# Reading a Nanobody Interface, One Substitution at a Time

The target is a PCRF domain-containing protein from Myxococcia.

Target sequence: MSLSDLNQRVTNAITLAEGLPKDSPRAWAAFREVSKLEEEIASLTSPQDLEGEIARLGAVASALSAKEPLRALRLGEQYVAHGLAADVAAKLQSLLDSAEQQVDALLEHEPTVEPARFTLTAV

Starting nanobody, numbered straight along the chain: QVQLVESGGGLVRTGGSLRLSCAASGSIFSRYPTKWYRQAPGLQREWIATINSDGSTDYASSVEGRFTGSRENEETVYLYLNNLEPEDTAVYYCEVDPWYIDFSYWGQGTQVTVSS

Modelled complex:
Amino acid sequence: MSLSDLNQRVTNAITLAEGLPKDSPRAWAAFREVSKLEEEIASLTSPQDLEGEIARLGAVASALSAKEPLRALRLGEQYVAHGLAADVAAKLQSLLDSAEQQVDALLEHEPTVEPARFTLTAV
Amino acid sequence: QVQLVESGGGLVRTGGSLRLSCAASGSIFSRYPTKWYRQAPGLQREWIATINSDGSTDYASSVEGRFTGSRENEETVYLYLNNLEPEDTAVYYCEVDPWYIDFSYWGQGTQVTVSS
Repeated sequence: MSLSDLNQRVTNAITLAEGLPKDSPRAWAAFREVSKLEEEIASLTSPQDLEGEIARLGAVASALSAKEPLRALRLGEQYVAHGLAADVAAKLQSLLDSAEQQVDALLEHEPTVEPARFTLTAV
Repeated sequence: QVQLVESGGGLVRTGGSLRLSCAASGSIFSRYPTKWYRQAPGLQREWIATINSDGSTDYASSVEGRFTGSRENEETVYLYLNNLEPEDTAVYYCEVDPWYIDFSYWGQGTQVTVSS
């Protein structure tokens, strides 16, 4: 799929997702699609370009909106290594912190064994 | 290097015209709305225009009828400033607003100075 096709599809997907009732299963599924398209765009774009920075932030932010914090952590930690501009990196870190909070909230319902700080590889 | 770049500012007399440009690489302006703001010394940044990804436009009442925004192509947006007045003197900024991320990209600004 070309970058131009991906850009059109993600724009339509964002419009759809934003038009759905907040915190509904349909909105979560729609934002999951946004996140997948942004991940694809990120794989085709430089992290040094505006387009590539937006795609990386969008992939992580949309994964959080989809209620998929483990996916957000996986993507965000990968993108931290890409050497983003300082203000973009700060926003990305804020998104990672939010993802950790969501994961920690899920783990508070588990047995008392102390969980790993990141659960991406501990499972 | 700044990846969102305004240009076209300068010194102009009252009643004059300028064309400001906002440039970025990629298909940014077809995906996201572009907003124009201005900031005069000692004042808060003021929204003045939006160019939506579909090419439609919205304006603040202070500039409606005098300023016109348009998307030239996927990499360039213009703001045409007509019938300029000394009160239009400000640094003009463009912003790319991928609203679903809650993060905005800004240019460095271009100075517009309108002399009486």

The structures and binding outcomes below are all computed, not measured, and any of them could be mistaken.

## The tip of CDR3

The binder's I101 packs against the target's L57, G58 and A61, while its backbone hydrogen-bonds to K91. How would binding shift if the binder took on I101R?

It would probably weaken by a wide margin, so the starting sequence remains the working design. The model gives no confident placement for R101, so there are no new contacts to read. A likely reason is that a charged side chain is a poor match for this mostly greasy patch.

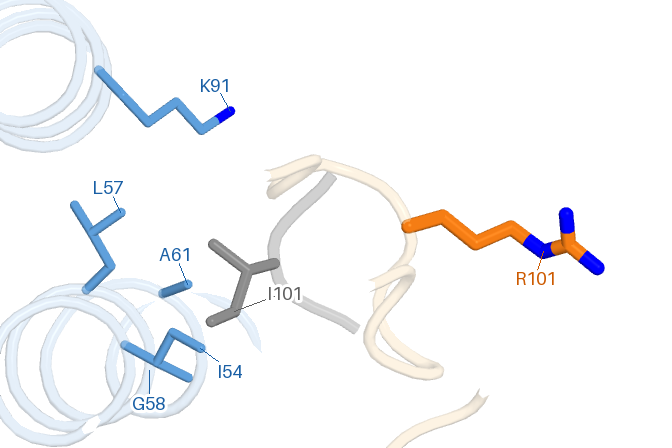
Close-up of I101R laid onto the earlier design's pose, with target residues I54, L57, G58, A61 and K91. Dashes in these pictures mark polar contacts in a single prediction; only those that persist from model to model count as bonds in the text.

Next comes a double mutant, Y100F with F103I. Y100 packs on the target's I14 and G58 and hydrogen-bonds to E38; F103 lies against L57, D87, V88 and K91. Is binding tightened or loosened?

Loosened, according to the prediction, and the working design stays as it was. F100 keeps its packing but loses the bond to E38, and I103 touches only K91. The binder's S27 gains a hydrogen bond to N7, while Q3 loses its hydrogen bonds to the backbone of Q48 and L50. Less polar pairing and less aromatic surface may both matter, but the pair can't be separated.

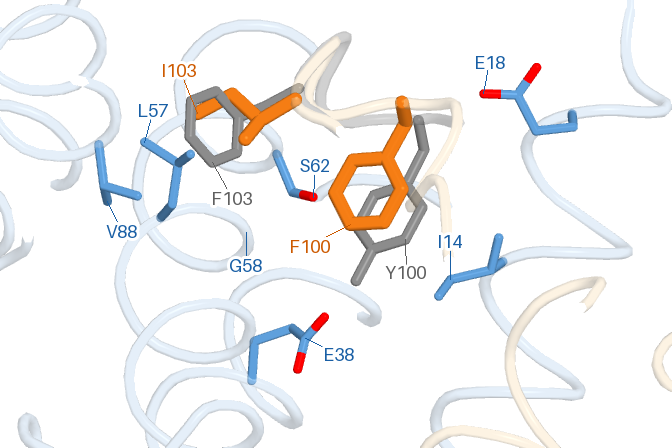
Close-up of Y100F and F103I, with target residues I14, E18, E38, L57, G58, S62 and V88.

Could I28V together with I101F boost the binder's affinity for the target? I28 rests on the target's L50, and I101 holds the contacts described above.

No, predicted binding stays about level, and neither substitution is carried forward. V28 still meets L50. F101 keeps L57, G58 and A61 and adds I54, though the backbone bond to K91 disappears and Y105 loses its hydrogen bond to E53. One large hydrophobic side chain replacing another probably suits the same greasy surface.

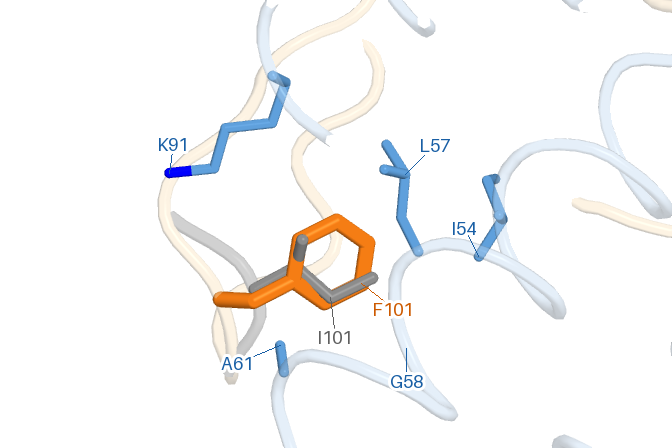
Close-up of I101F, with target residues I54, L57, G58, A61 and K91.

## CDR1 and the base of CDR3

Does pairing I28V with Y32F make this a better binder? I28 packs on the target's L50, and Y32 packs on I54 with no hydrogen bond to the target.

Yes, by prediction it does, and this mutant becomes the working design. V28 now touches E51 as well as L50, and F32 stays on I54. Nearby, S25 packs on D49 and hydrogen-bonds with L50. Phenylalanine may suit I54 better because it brings no hydroxyl to a greasy contact, but the gain belongs to the pair.

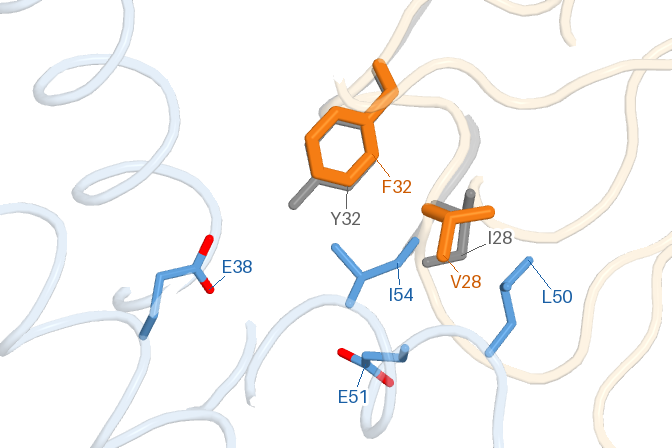
Close-up of I28V and Y32F, with target residues E38, L50, E51 and I54.

The binder's S30 sits near the target's T11 without properly engaging it, and P98 packs on I54. Describe the predicted binding consequence of S30H plus P98T.

None. The working design is unchanged. H30 is still only a loose neighbor of T11, and T98 still packs on I54. L4 loses its contact with L50 and S25 gives up part of its hold, so the contacts alone don't explain why the result is level.

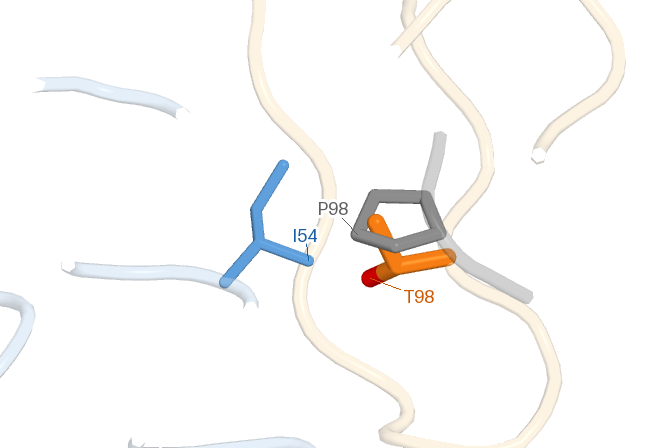
Close-up of P98T, with target residue I54.

Suppose you plan to introduce G26T and F103Y together. G26 lies close to the target's E51 with little real contact; F103 packs on L57, D87, V88 and K91. What happens to binding?

Predicted binding drops sharply, and the mutant is set aside. Neither new residue has a confident placement, so the contacts can't say which one does the harm. One possibility is that the added hydroxyl of Y103 sits poorly among greasy neighbors.

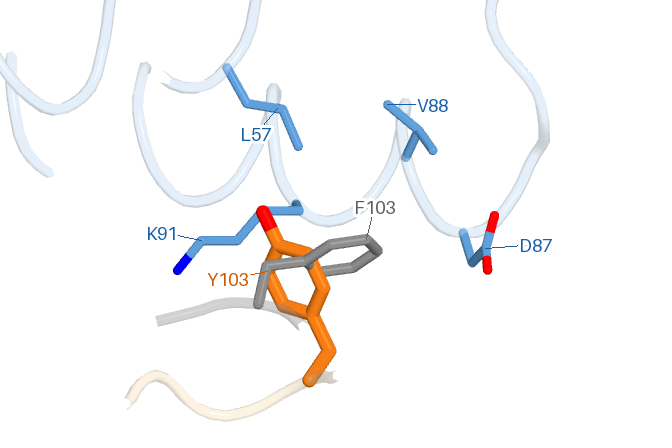
Close-up of F103Y laid onto the earlier design's pose, with target residues L57, D87, V88 and K91.

## The CDR3 side chains

How would binding shift if F103Q were made alone, replacing the same phenylalanine and its four target contacts?

It would probably weaken, so F103 stays. Q103 touches only K91, and Y105 loses both its packing on E53 and its hydrogen bond there. A polar side chain likely makes a poor substitute for an aromatic ring beside L57 and V88.

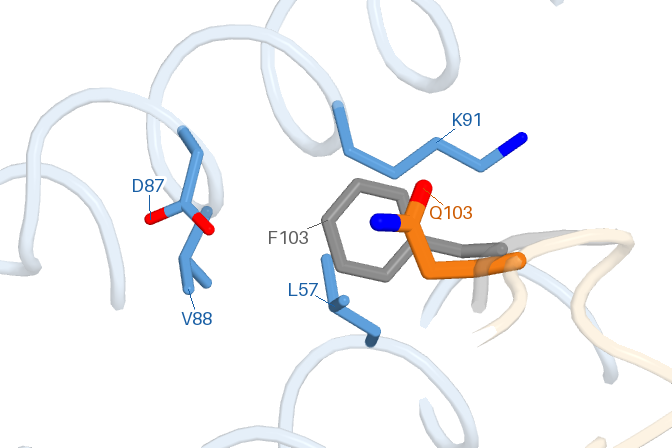
Close-up of F103Q, with target residues L57, D87, V88 and K91.

The binder's W99 packs on the target's I14 and E18, next to Y100 with its packing on I14 and G58 and its bond to E38. With W99Y and Y100I together, is binding tightened or loosened?

Loosened, the model suggests, and the working design holds. Y99 finds no steady partner, while I100 turns to F31 and S62 and has no hydrogen bond to E38. Isoleucine cannot make that bond through its side chain, which may be part of the cost, though the two substitutions share the result.

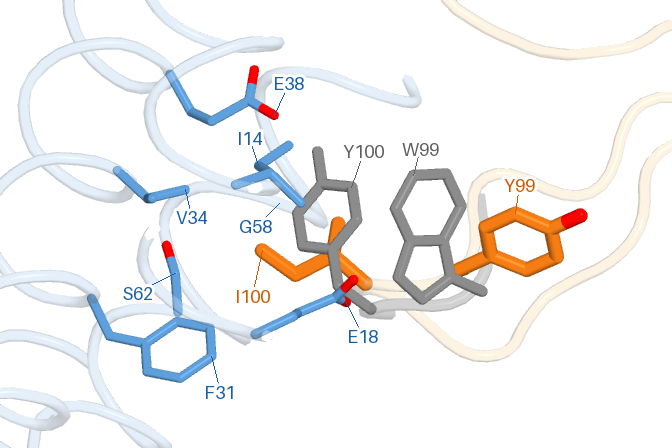
Close-up of Y100I and W99Y, with target residues I14, E18, F31, V34, E38, G58 and S62.

Could P98V, on its own, raise affinity? P98 packs on the target's I54.

Yes, it is predicted to strengthen binding, and V98 joins the working design. V98 keeps the I54 contact and Y100 adds E18, even as S25 loses its contacts with D49 and L50. A branched hydrophobic side chain plausibly suits I54, but the listed contacts account for the gain only in part.

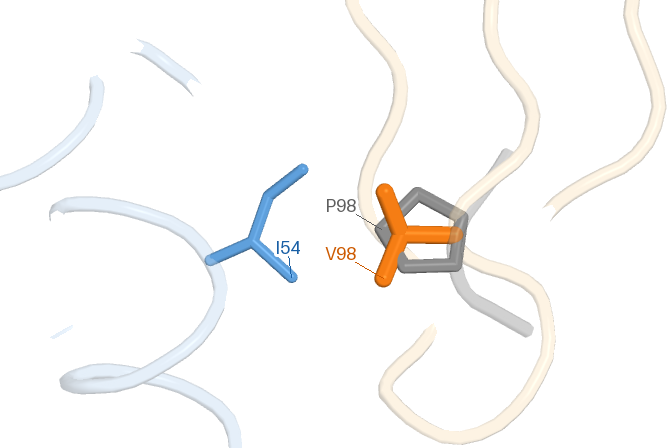
Close-up of P98V, with target residue I54.

Y100 now packs on the target's I14, E18 and V34 and hydrogen-bonds to E38. Does Y100K make this a better binder?

No, a worse one by prediction, and Y100 is kept. K100 forms a salt bridge with E18 but gives up the other contacts. W99 shifts from E18 toward V34 and E38. One charge pair probably doesn't repay the loss of an aromatic ring that also hydrogen-bonds.

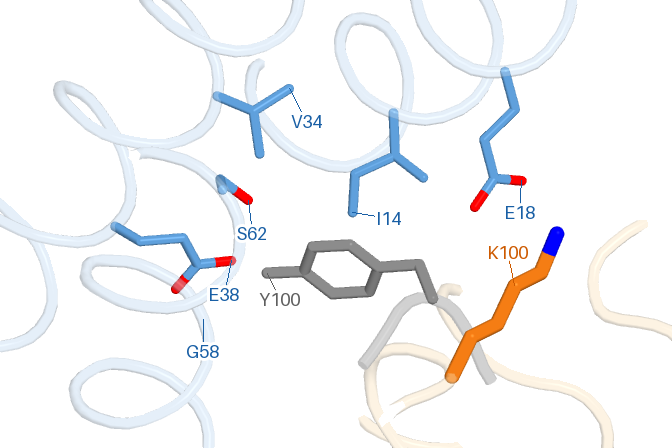
Close-up of Y100K, with target residues I14, E18, V34, E38, G58 and S62.

## The CDR1 side chains

The binder's R31 packs on the target's N7 and V10 and forms a salt bridge with E38. What is the predicted consequence of R31K?

None. R31 stays in the working design. K31 packs on N7 and hydrogen-bonds to it, but the salt bridge and the V10 contact are gone. Keeping a positive charge near E38 may be enough to hold binding level.

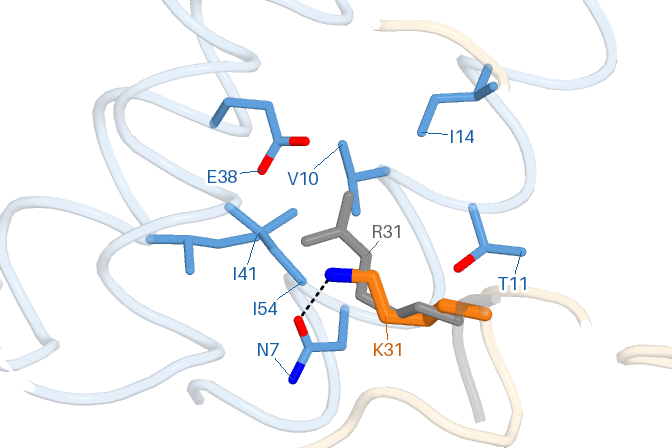
Close-up of R31K, with target residues N7, V10, T11, I14, E38, I41 and I54.

You introduce S27R and D102G together. S27 sits near the target's N7 and E51, and D102 near K91, neither with a firm contact. What happens to binding?

Predicted binding increases, and both substitutions enter the working design. R27 packs on L3, and its backbone hydrogen-bonds to E51; G102 remains a loose neighbor of K91. S25 recovers its contacts with D49 and L50. Arginine's longer side chain probably explains the reach to L3, but the improvement can't be divided between the two.

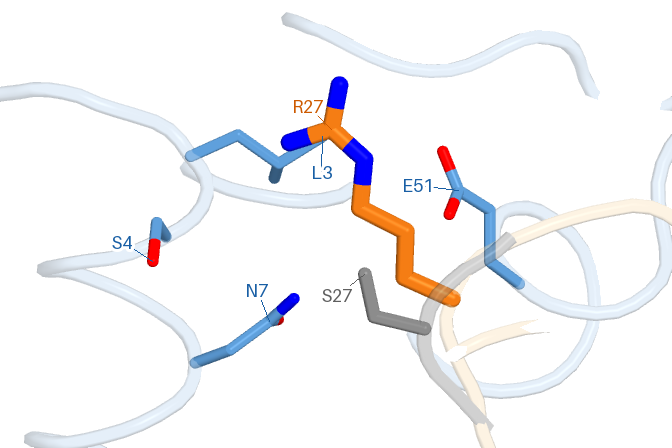
Close-up of S27R, with target residues L3, S4, N7 and E51.

How would binding shift with G26Y and V98I? G26 lies beside the target's E51, and V98 packs on I54.

It would probably weaken greatly, so both are dropped. Yet Y26 packs on L50 and E51 and hydrogen-bonds to N7, and I98 keeps I54. Against those gains, L4 loses L50 and S25 loses some of its hold. The contact changes don't account for so large a fall; added bulk at position 26 may be one cause.

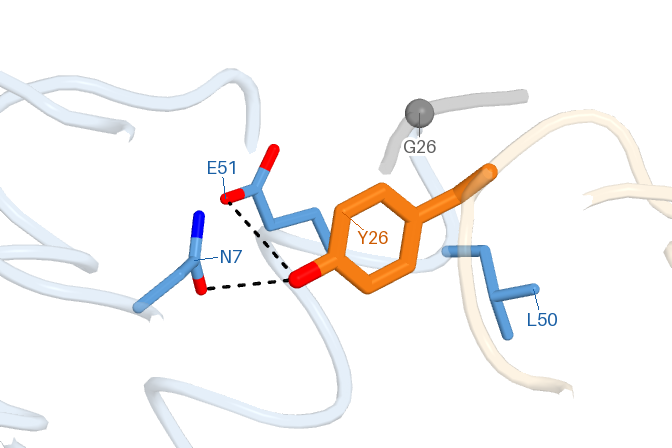
Close-up of G26Y, with target residues N7, L50 and E51.

With G26S alone, at that same spot beside E51, is binding tightened or loosened?

Loosened, by the model's estimate, and G26 remains. The side chain of S26 hydrogen-bonds to the backbone of E51, but L4 again loses L50, and S25 loses its packing on D49 and a backbone bond with L50. Even a small side chain here may disturb its neighbors.

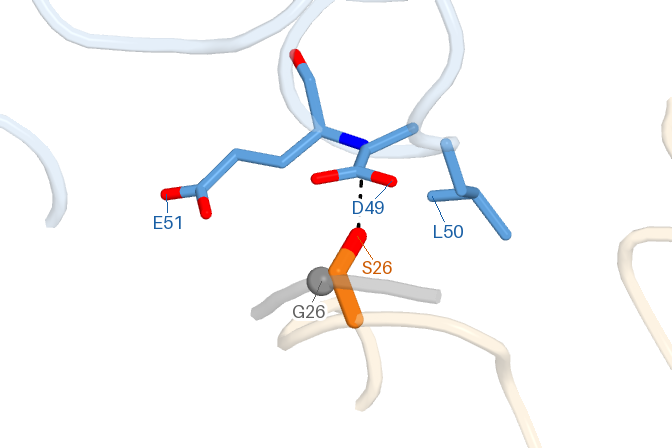
Close-up of G26S, with target residues D49, L50 and E51.

## Both loops together

Could R31T with I101K improve affinity? R31 has its salt bridge with the target's E38, and I101 its packing on L57, G58 and A61.

No, predicted binding falls steeply, and the working design is kept. T31 hydrogen-bonds to T11, and R27 takes over a salt bridge with E38, but K101 has no steady contact. A charged side chain among greasy residues is a likely problem, though R31T may contribute.

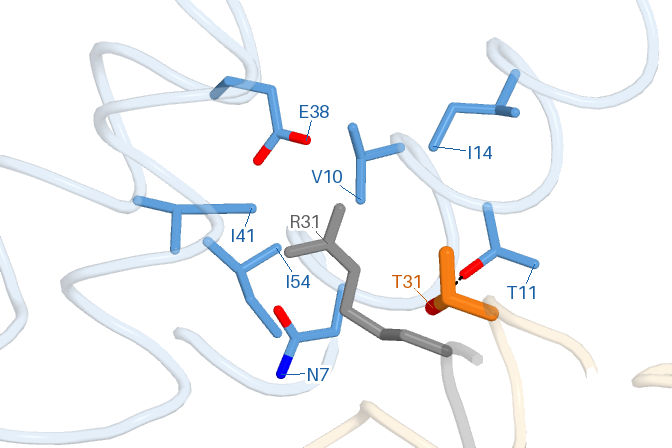
Close-up of R31T, with target residues N7, V10, T11, I14, E38, I41 and I54.

Does R27K with I101D make a better binder? R27 packs on the target's L3 and bonds to E51 through its backbone; I101 is as before.

No, a far worse one by prediction, and neither is adopted. K27 only hovers near N7 and E51, and D101 finds no steady contact. A negative charge probably suits the greasy patch no better than a positive one, although the paired R27K clouds the comparison.

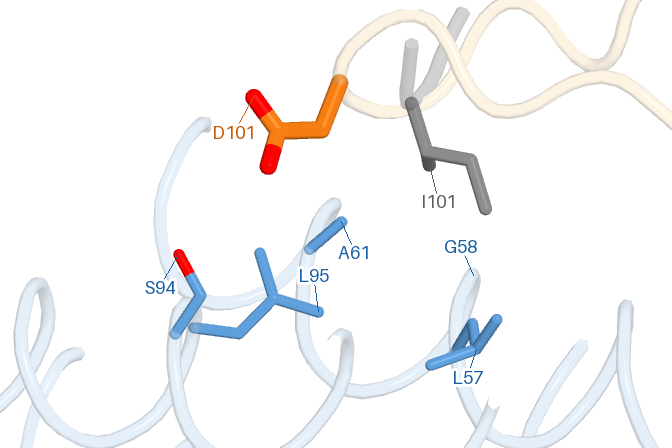
Close-up of I101D, with target residues L57, G58, A61, S94 and L95.

The overall best is therefore the mutant carrying S27R, I28V, Y32F, P98V and D102G, predicted to bind far better than the start.

Final design: QVQLVESGGGLVRTGGSLRLSCAASGRVFSRFPTKWYRQAPGLQREWIATINSDGSTDYASSVEGRFTGSRENEETVYLYLNNLEPEDTAVYYCEVDVWYIGFSYWGQGTQVTVSS

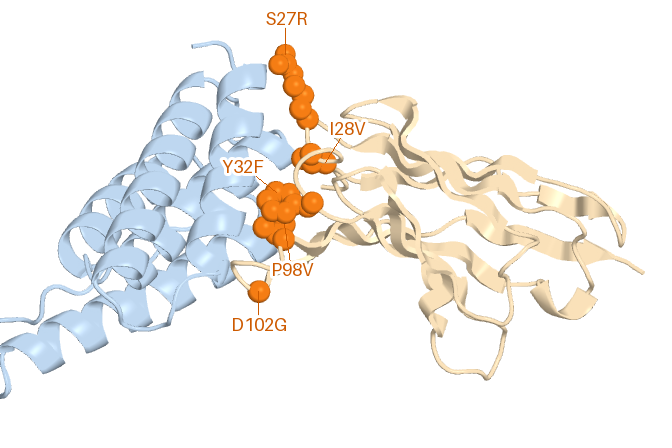
The whole final complex, target pale blue and binder pale orange, with side chains that differ from the start as orange spheres.

## What this target wants from a binder

In CDR3, the predictions favor a large hydrophobic residue at 101, facing L57, G58 and A61. Phenylalanine holds level there in a pair, arginine alone is far worse, and lysine and aspartate both appear in badly weakened pairs. Position 103 favors phenylalanine: glutamine alone is worse, and the isoleucine and tyrosine mutants also lose, each with a partner change. Position 100 favors tyrosine, which combines packing with a hydrogen bond to E38. W99 looks useful beside I14 and E18, but is tested only in a pair. At 98, valine against I54 is favored; isoleucine's poor showing is tangled with G26Y.

In CDR1, glycine is favored at 26, where serine alone already weakens binding. Position 31 appears to want a positive charge near E38, with lysine about as good as arginine. V28, F32 and R27 all belong to improved pairs, so their individual worth is less certain. Q3, L4, S25 and Y105 also touch the target but are never changed, so their importance is only inferred.

Above all, the predictions advise against putting charge into the greasy patch at 101, trimming the aromatic residues at 100 and 103, or adding a side chain at 26, even when the new residue gains a contact of its own.